Engineer: What surface does this binder cover?

Analyst: An exposed strand edge and the neighbouring, largely hydrophobic sheet face of a GntR-family transcriptional regulator from Burkholderiales. All structures and binding outcomes here are computed, with nothing measured.

Engineer: The target sequence is MPDRSALPEPTGAGLDATPASLAAPRWARIATALKGRILAGEWASGTAIAAESALAEHYGVALGTMRAAIQALVDEGLLERVHGRGTFVRGALTGATMARFFRFGDAGSEIPESRIVSLRTLAAPADVAMQLGLAAGTPVLRVLRQRGWEGQVRLLETIWLPAPLFGALAALKPAEFAPLLYPMYAERCGVTVGRAVDDLRFTRLGAREAAQLSLPEGHPALAVSRVAFDLAGRRVEFRQTLGNADDFHYRAEVR

The starting minibinder, 65 residues long, is MLTKEDLEILKGFKKFLNALEPVEETEIKLTSKDGSFSFENSEEDKNIPKFLKEFKKFMKEVRES

Predicted complex (target, then binder):
Amino acid sequence: MPDRSALPEPTGAGLDATPASLAAPRWARIATALKGRILAGEWASGTAIAAESALAEHYGVALGTMRAAIQALVDEGLLERVHGRGTFVRGALTGATMARFFRFGDAGSEIPESRIVSLRTLAAPADVAMQLGLAAGTPVLRVLRQRGWEGQVRLLETIWLPAPLFGALAALKPAEFAPLLYPMYAERCGVTVGRAVDDLRFTRLGAREAAQLSLPEGHPALAVSRVAFDLAGRRVEFRQTLGNADDFHYRAEVR
Amino acid sequence: MLTKEDLEILKGFKKFLNALEPVEETEIKLTSKDGSFSFENSEEDKNIPKFLKEFKKFMKEVRES
Repeated sequence: MPDRSALPEPTGAGLDATPASLAAPRWARIATALKGRILAGEWASGTAIAAESALAEHYGVALGTMRAAIQALVDEGLLERVHGRGTFVRGALTGATMARFFRFGDAGSEIPESRIVSLRTLAAPADVAMQLGLAAGTPVLRVLRQRGWEGQVRLLETIWLPAPLFGALAALKPAEFAPLLYPMYAERCGVTVGRAVDDLRFTRLGAREAAQLSLPEGHPALAVSRVAFDLAGRRVEFRQTLGNADDFHYRAEVR
Repeated sequence: MLTKEDLEILKGFKKFLNALEPVEETEIKLTSKDGSFSFENSEEDKNIPKFLKEFKKFMKEVRES
């Protein structure tokens, strides 16, 4: 039976520096420190962490103690054991990863509202095919989504997904979509997003966009084009997001 | 170093990032007529002032177009 007697350890990484962590069992303090390293991105989502023996050596503990720490993170959903393959960081889209992202400079932020307006499979437009690295005409799933907070629609999104990768989503009804899509990509389609490139432009709203946002045509807008990549570097999502520039605490003043 | 205006810009941008769904590694590009500036959405605090400078420059160019 593993010895769970509590022994003080040095304070862990900066993610969890409360006094209570010093009273915890050794394996729990190590789990907290390792969690901090995982959440800081030391290992990419979907890749193996260092071997248990190497980690045990690093922390100066018995292998059994290190295994208990890792098991706690498996139980929390941060890590996954794969027999014969090692211990892997679960996708960047886990609850822990989402909590860290939403805590970036503003603790306690809530997930914005999400409403799927339309879900259709069609042949990829030329620009979409280019952005996704697909042959022209390859089937894509087009998702039209509205995001908001405080009961107001604030963002309009067009999301393009290669249909061969996302067939499980094409079968869903709009109401079955979760507010965050990337966990669904992993769970239902086996696609884990690990990186994105966001291209920002300021523009002005066209008539249809303005009507949906309850703003005048020509109103200043922030436009973002995202290409998201899976853990293998494959382009898996092209997303176009448009919102009121004033919602980002910027106003164009002409004097 | 960070003005009240800078903090408001960061708050608005963070709301936007929250809506865009978190990704472990995000490169943010500001593309203008003079070229592009890239900023990684990592925890490298020293890059925030540089990002703000380039973002303000980008917004000024949009305003003047």

How do they meet?

Analyst: The binder's first strand pairs with target residues A196 to L200. Its first helix lies across the sheet near target V224, and its second covers target F202.

Engineer: Is K15S, in the first helix, a predicted improvement or a regression?

Analyst: A large improvement, and it is carried forward. Lysine lay against target W149, whereas serine just grazes target D106 and F248. The binder resettles, bringing its F16 against target L200 and A223. The shorter side chain may allow better seating.

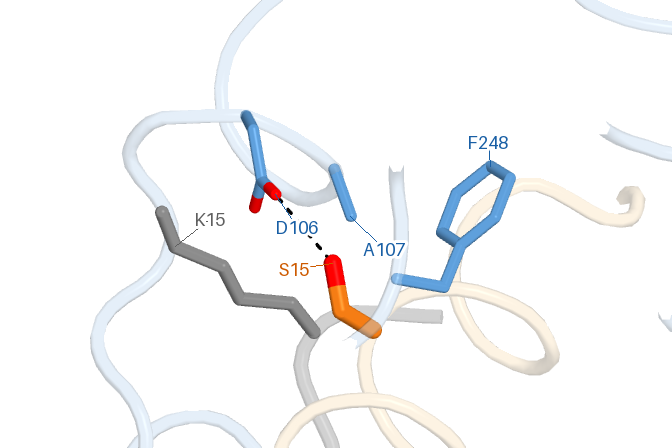
K15S near target D106, A107 and F248, with the old side chain gray, the new one orange and target residues blue. Throughout, dashed lines are the polar contacts of just the one model drawn; a bond that most other predictions lack is treated as absent in the text.

Engineer: What does E25S, in the first strand, do to the strength of the complex?

Analyst: It is predicted to weaken it. The backbone hydrogen bond to target A196 survives, but contact with target R195 goes. Glutamate's length and negative charge probably suit that arginine.

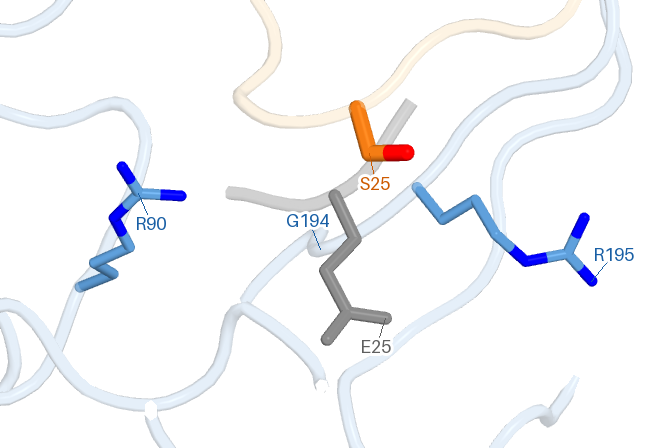
E25S with target R90, G194 and R195.

Engineer: How does E5Q/K14A/E25K affect the bound state?

Analyst: It is strongly destabilised in the prediction. In the first helix, Q5 loses contact with target Y250, while A14 touches target F101 as well as F102. K25 still meets target R195, but with like charge. Repulsion is plausible, though no substitution is isolated.

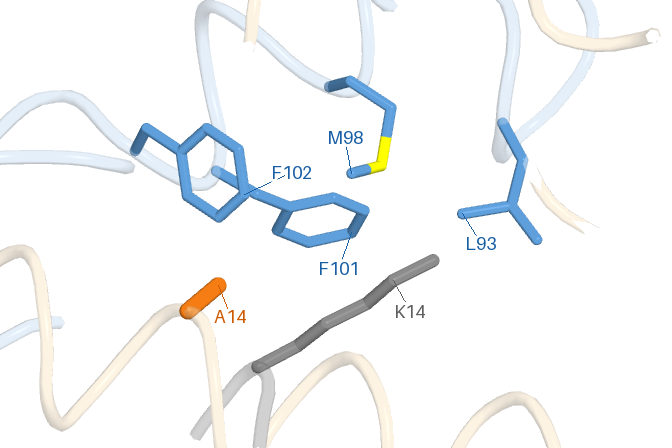
K14A with target L93, M98, F101 and F102.

Engineer: Is E25L/F39L/R63F a poorer binder than the best design so far?

Analyst: Yes, a far poorer one by prediction. L25 leaves target R195 and loses its backbone bond to A196. In the second helix, F63 touches target D246 but cannot keep arginine's salt bridge to it. Loop position 39 makes no lasting contact either way. Both polar losses could matter.

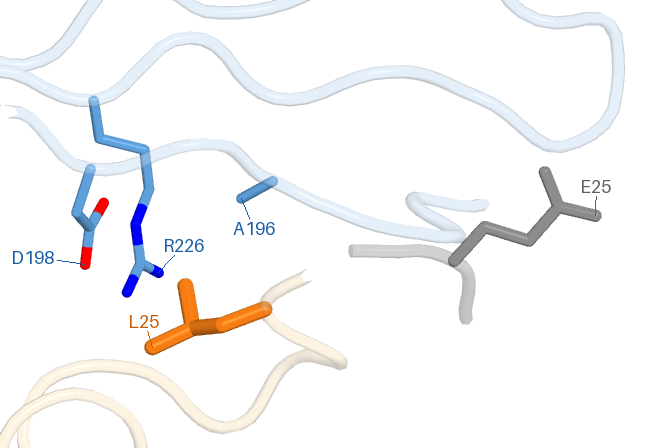
E25L with target A196, D198 and R226.

Engineer: Might T31F, in the first strand, be expected to bind more poorly?

Analyst: Yes, poorer binding is expected. Phenylalanine keeps the backbone pairing with target L200 and leans on R201, but has no hydroxyl to bond with target D199. That bond seems worth more than the added bulk.

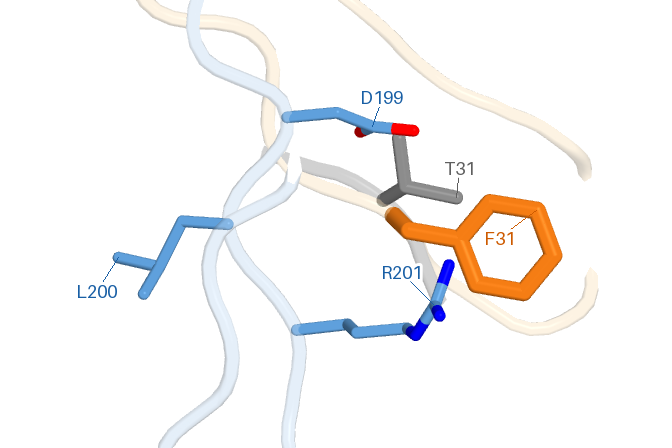
T31F with target D199, L200 and R201.

Engineer: Does L17F/E25A/S65M hold the target more tightly?

Analyst: Seemingly not; its predicted grip loosens greatly. F17, in the first helix, keeps target V224 and adds M98 and F102. A25 retains its contacts but lacks the charge, and terminal M65 gives up serine's hydrogen bond to target R204. The extra hydrophobic contact evidently does not rescue this combination.

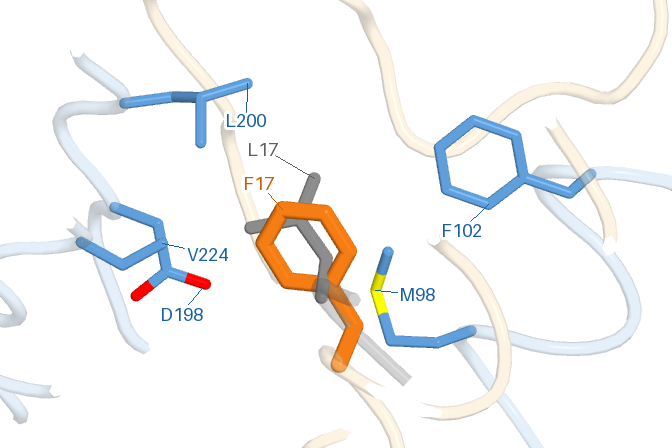
L17F with target M98, F102, D198, L200 and V224.

Engineer: Is E5K/I9V/F58W an improvement or a regression?

Analyst: A large predicted regression. Binder positions 5 and 9 both lose touch with target Y250. In the second helix, F58 nestled among target F202, T203, R204 and P220, whereas tryptophan meets L222 instead. The bigger ring may not fit that niche, though it shares suspicion with the other substitutions.

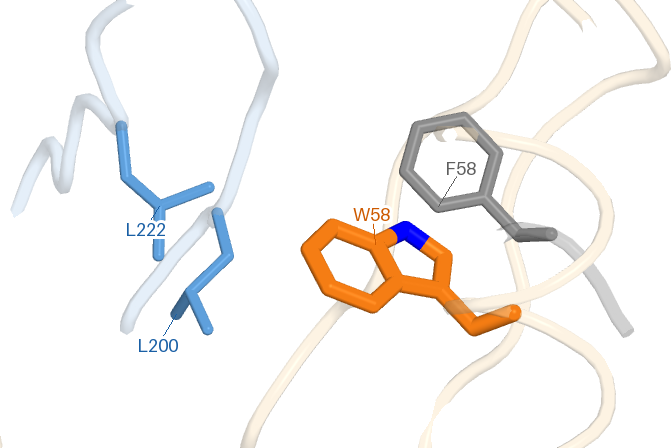
F58W with target L200 and L222.

Engineer: What does G12K/E21G/E24P do to the complex?

Analyst: It greatly weakens it in the model. E21, in the loop after the first helix, formed a salt bridge with target R145, bonded to the backbone of L181 and rested against L180 to Y182. Glycine keeps only a backbone bond to target R226. K12 and P24 settle against target F248 and G194 respectively, but losing the glutamate anchor probably outweighs that.

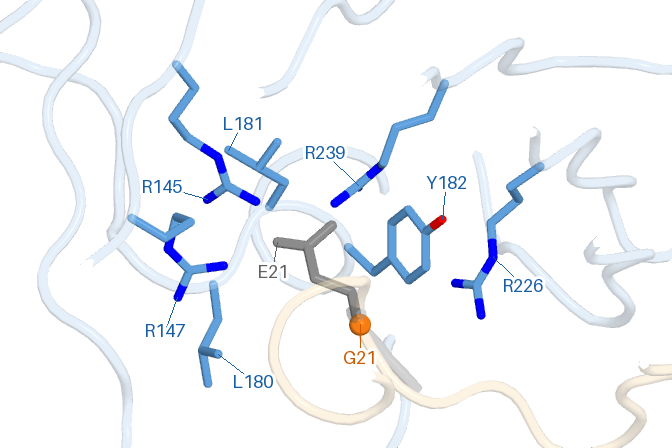
E21G with target R145, R147, L180, L181, Y182, R226 and R239.

Engineer: How would you characterise the impact of E5Q/E8W/L17E on the bound state?

Analyst: It is predicted to be heavily destabilised. Positions 5 and 8 leave target Y250, and tryptophan only skims F248, H249 and E253. E17 loses leucine's contact with target V224, plausibly because a charge is ill suited to that hydrophobic surface.

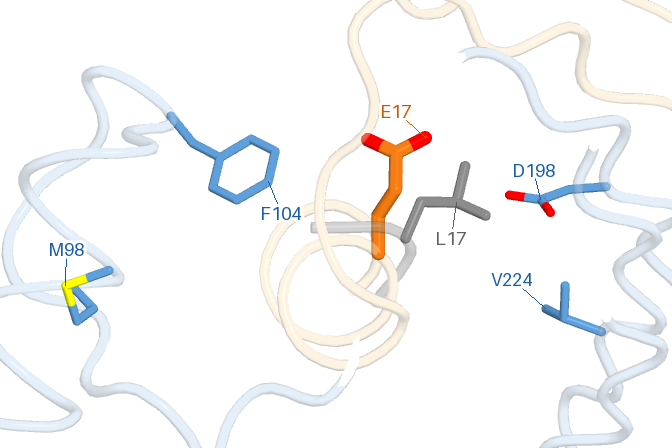
L17E with target M98, F104, D198 and V224.

Engineer: Is F16L/S36D/F51R a poorer binder?

Analyst: Yes, far poorer by prediction, and the model finds no reliable placement, so the new contacts are unknown. Binder F16 filled a hydrophobic patch including target L155, L222, V224 and T241. F51, in the second helix, touched target F202, and S36, in the second strand, brushed D199. Shrinking one aromatic and charging the other may undermine the hydrophobic seating.

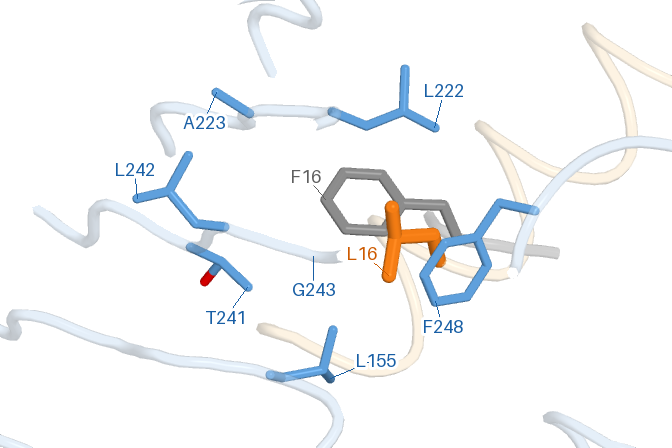
F16L laid onto the earlier pose, with target L155, L222, A223, T241, L242, G243 and F248.

Engineer: Might K11S/N18L/E21V/S65A bind more poorly?

Analyst: Yes, much poorer binding is expected, again with no trustworthy arrangement. First-helix K11 and N18 had no lasting contacts. Valine cannot supply E21's salt bridge to target R145, nor alanine S65's side-chain bond to R204, so those are the likelier causes.

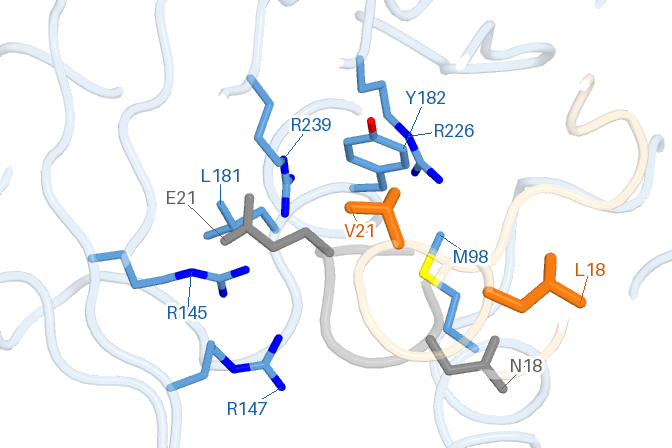
E21V and N18L with target M98, R145, R147, L181, Y182, R226 and R239.

Engineer: Does E25Q/E27D/K29L/E40R hold on more tightly?

Analyst: Apparently not; the modelled grip is much looser. The three strand positions keep their backbone bonds, and loop position 40 stays off the target. L29 loses target V197 and lysine's charge beside D199, while Q25 is neutral beside R195. Charge matching may matter even with the pairing intact.

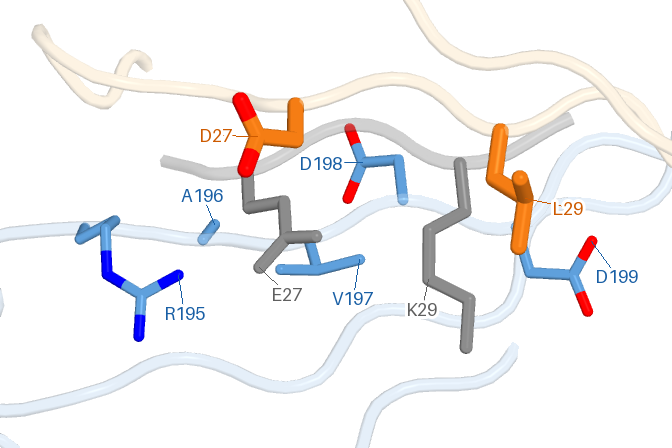
K29L and E27D with target R195, A196, V197, D198 and D199.

Engineer: Is P22G an improvement or a regression?

Analyst: A predicted regression. Proline only brushed target Y182, and glycine brushes that and F101, so direct contacts explain little. Proline may stiffen the loop carrying binder E21.

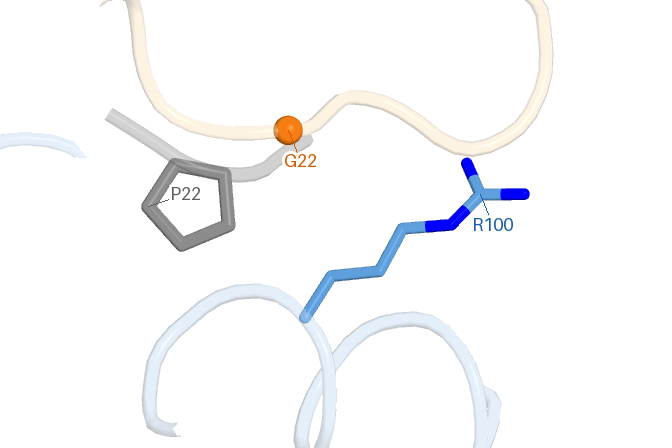
P22G with target R100.

Engineer: What does K4E/T26R/N41L do to the strength of the complex?

Analyst: It is predicted to strengthen it, and all three substitutions are kept. Positions 4 and 41 stay off the target. In the first strand, threonine merely touched target D198, while arginine adds a salt bridge, despite the nearby positive charge of target R226. That may help, as may binder F13 reaching target F202 and F248. Binder F16 loses target L200 and A223, so those contacts appear dispensable.

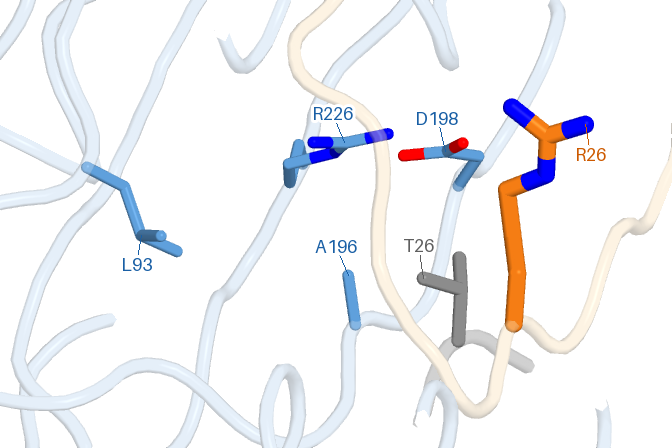
T26R with target L93, A196, D198 and R226.

Engineer: How does E8Y/D34S/I48F/F55Y affect the bound state?

Analyst: The prediction has it stabilised, making this the best design so far. E8 touched target A252; tyrosine lies along F248 to R251 and bonds to the backbone of H249. In the second helix, Y55 keeps target F202 and trades contact with H249 for a hydrogen bond to the backbone of A245. Positions 34 and 48 make no lasting contact. Both tyrosines seem to suit this loop by combining a ring with a hydroxyl, though neither is tested alone.

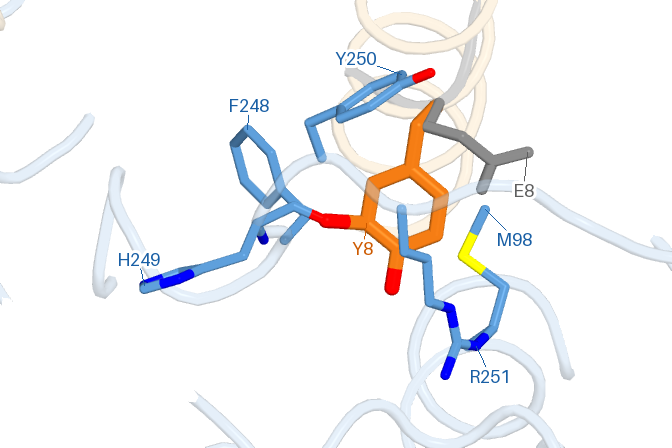
E8Y with target M98, F248, H249, Y250 and R251.

Engineer: Is F13K/L17W/N18F/E27I a poorer binder?

Analyst: Yes, far poorer by prediction, with no dependable binding position. Binder F13 rested on target F202, L222 and F248, and L17 on L200 and V224. A charge at the first site and a bulky ring at the second could disrupt that fit. N18 had no lasting contact, while E27 belonged to the strand pairing.

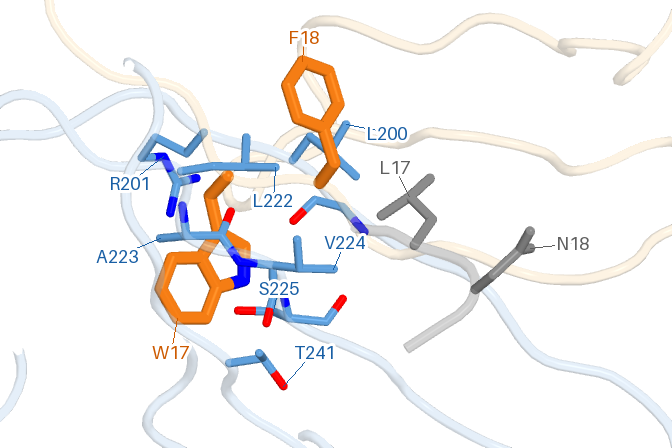
L17W and N18F laid onto the earlier pose, with target D199, L200, R201, L222, A223, V224, S225 and T241.

Engineer: Might Y8F/I9V/L17A/F58M bind more poorly?

Analyst: Yes, much poorer binding is expected. F8 keeps the ring contacts but loses the bond to target H249. A17 no longer reaches target L200 or V224, and M58 lets go of T203 and R204. V9 sits more firmly against target F248, but the losses probably add up.

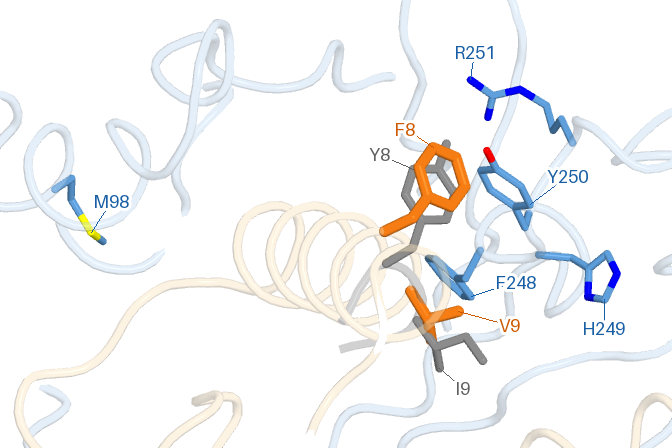
Y8F and I9V with target M98, F248, H249, Y250 and R251.

Engineer: Which design is best overall?

Analyst: The one carrying K4E/E8Y/K15S/T26R/D34S/N41L/I48F/F55Y. It is predicted to bind far better than the start, with a confidently modelled interface.

Its sequence is MLTEEDLYILKGFKSFLNALEPVEEREIKLTSKSGSFSFELSEEDKNFPKFLKEYKKFMKEVRES

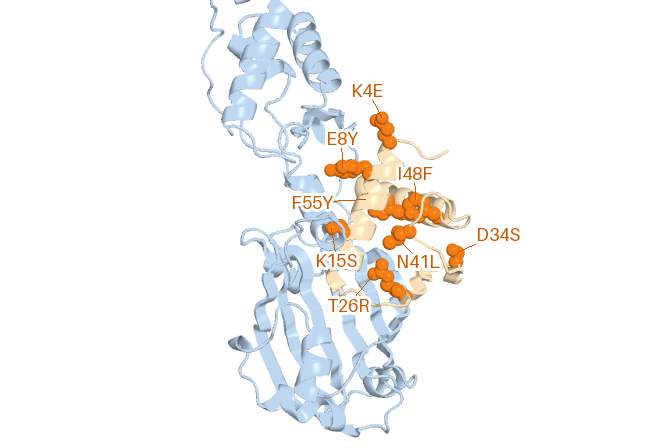
The final complex, with the target pale blue, the binder pale orange and side chains differing from the start as orange spheres.

Engineer: So what does this target want from a binder?

Analyst: The predictions favor a strand paired along target G194 to L200, with fitting polar side chains: binder E25 beside R195, T31 bonding to D199, and perhaps R26 beside D198. They favor binder F13, F16 and L17 on the hydrophobic sheet, F51 and F58 around target F202, and tyrosines at 8 and 55 bonding to the target loop's backbone. The binder's own loop does best with E21 bridging to target R145 and proline beside it, and position 15 prefers serine to lysine.

Avoid charges on the hydrophobic face, resizing its well-fitted side chains, and trading hydrogen bonds or salt bridges for bulk. Only the preferences at 15, 22, 25 and 31 rest on single substitutions; the others are inferred from combinations.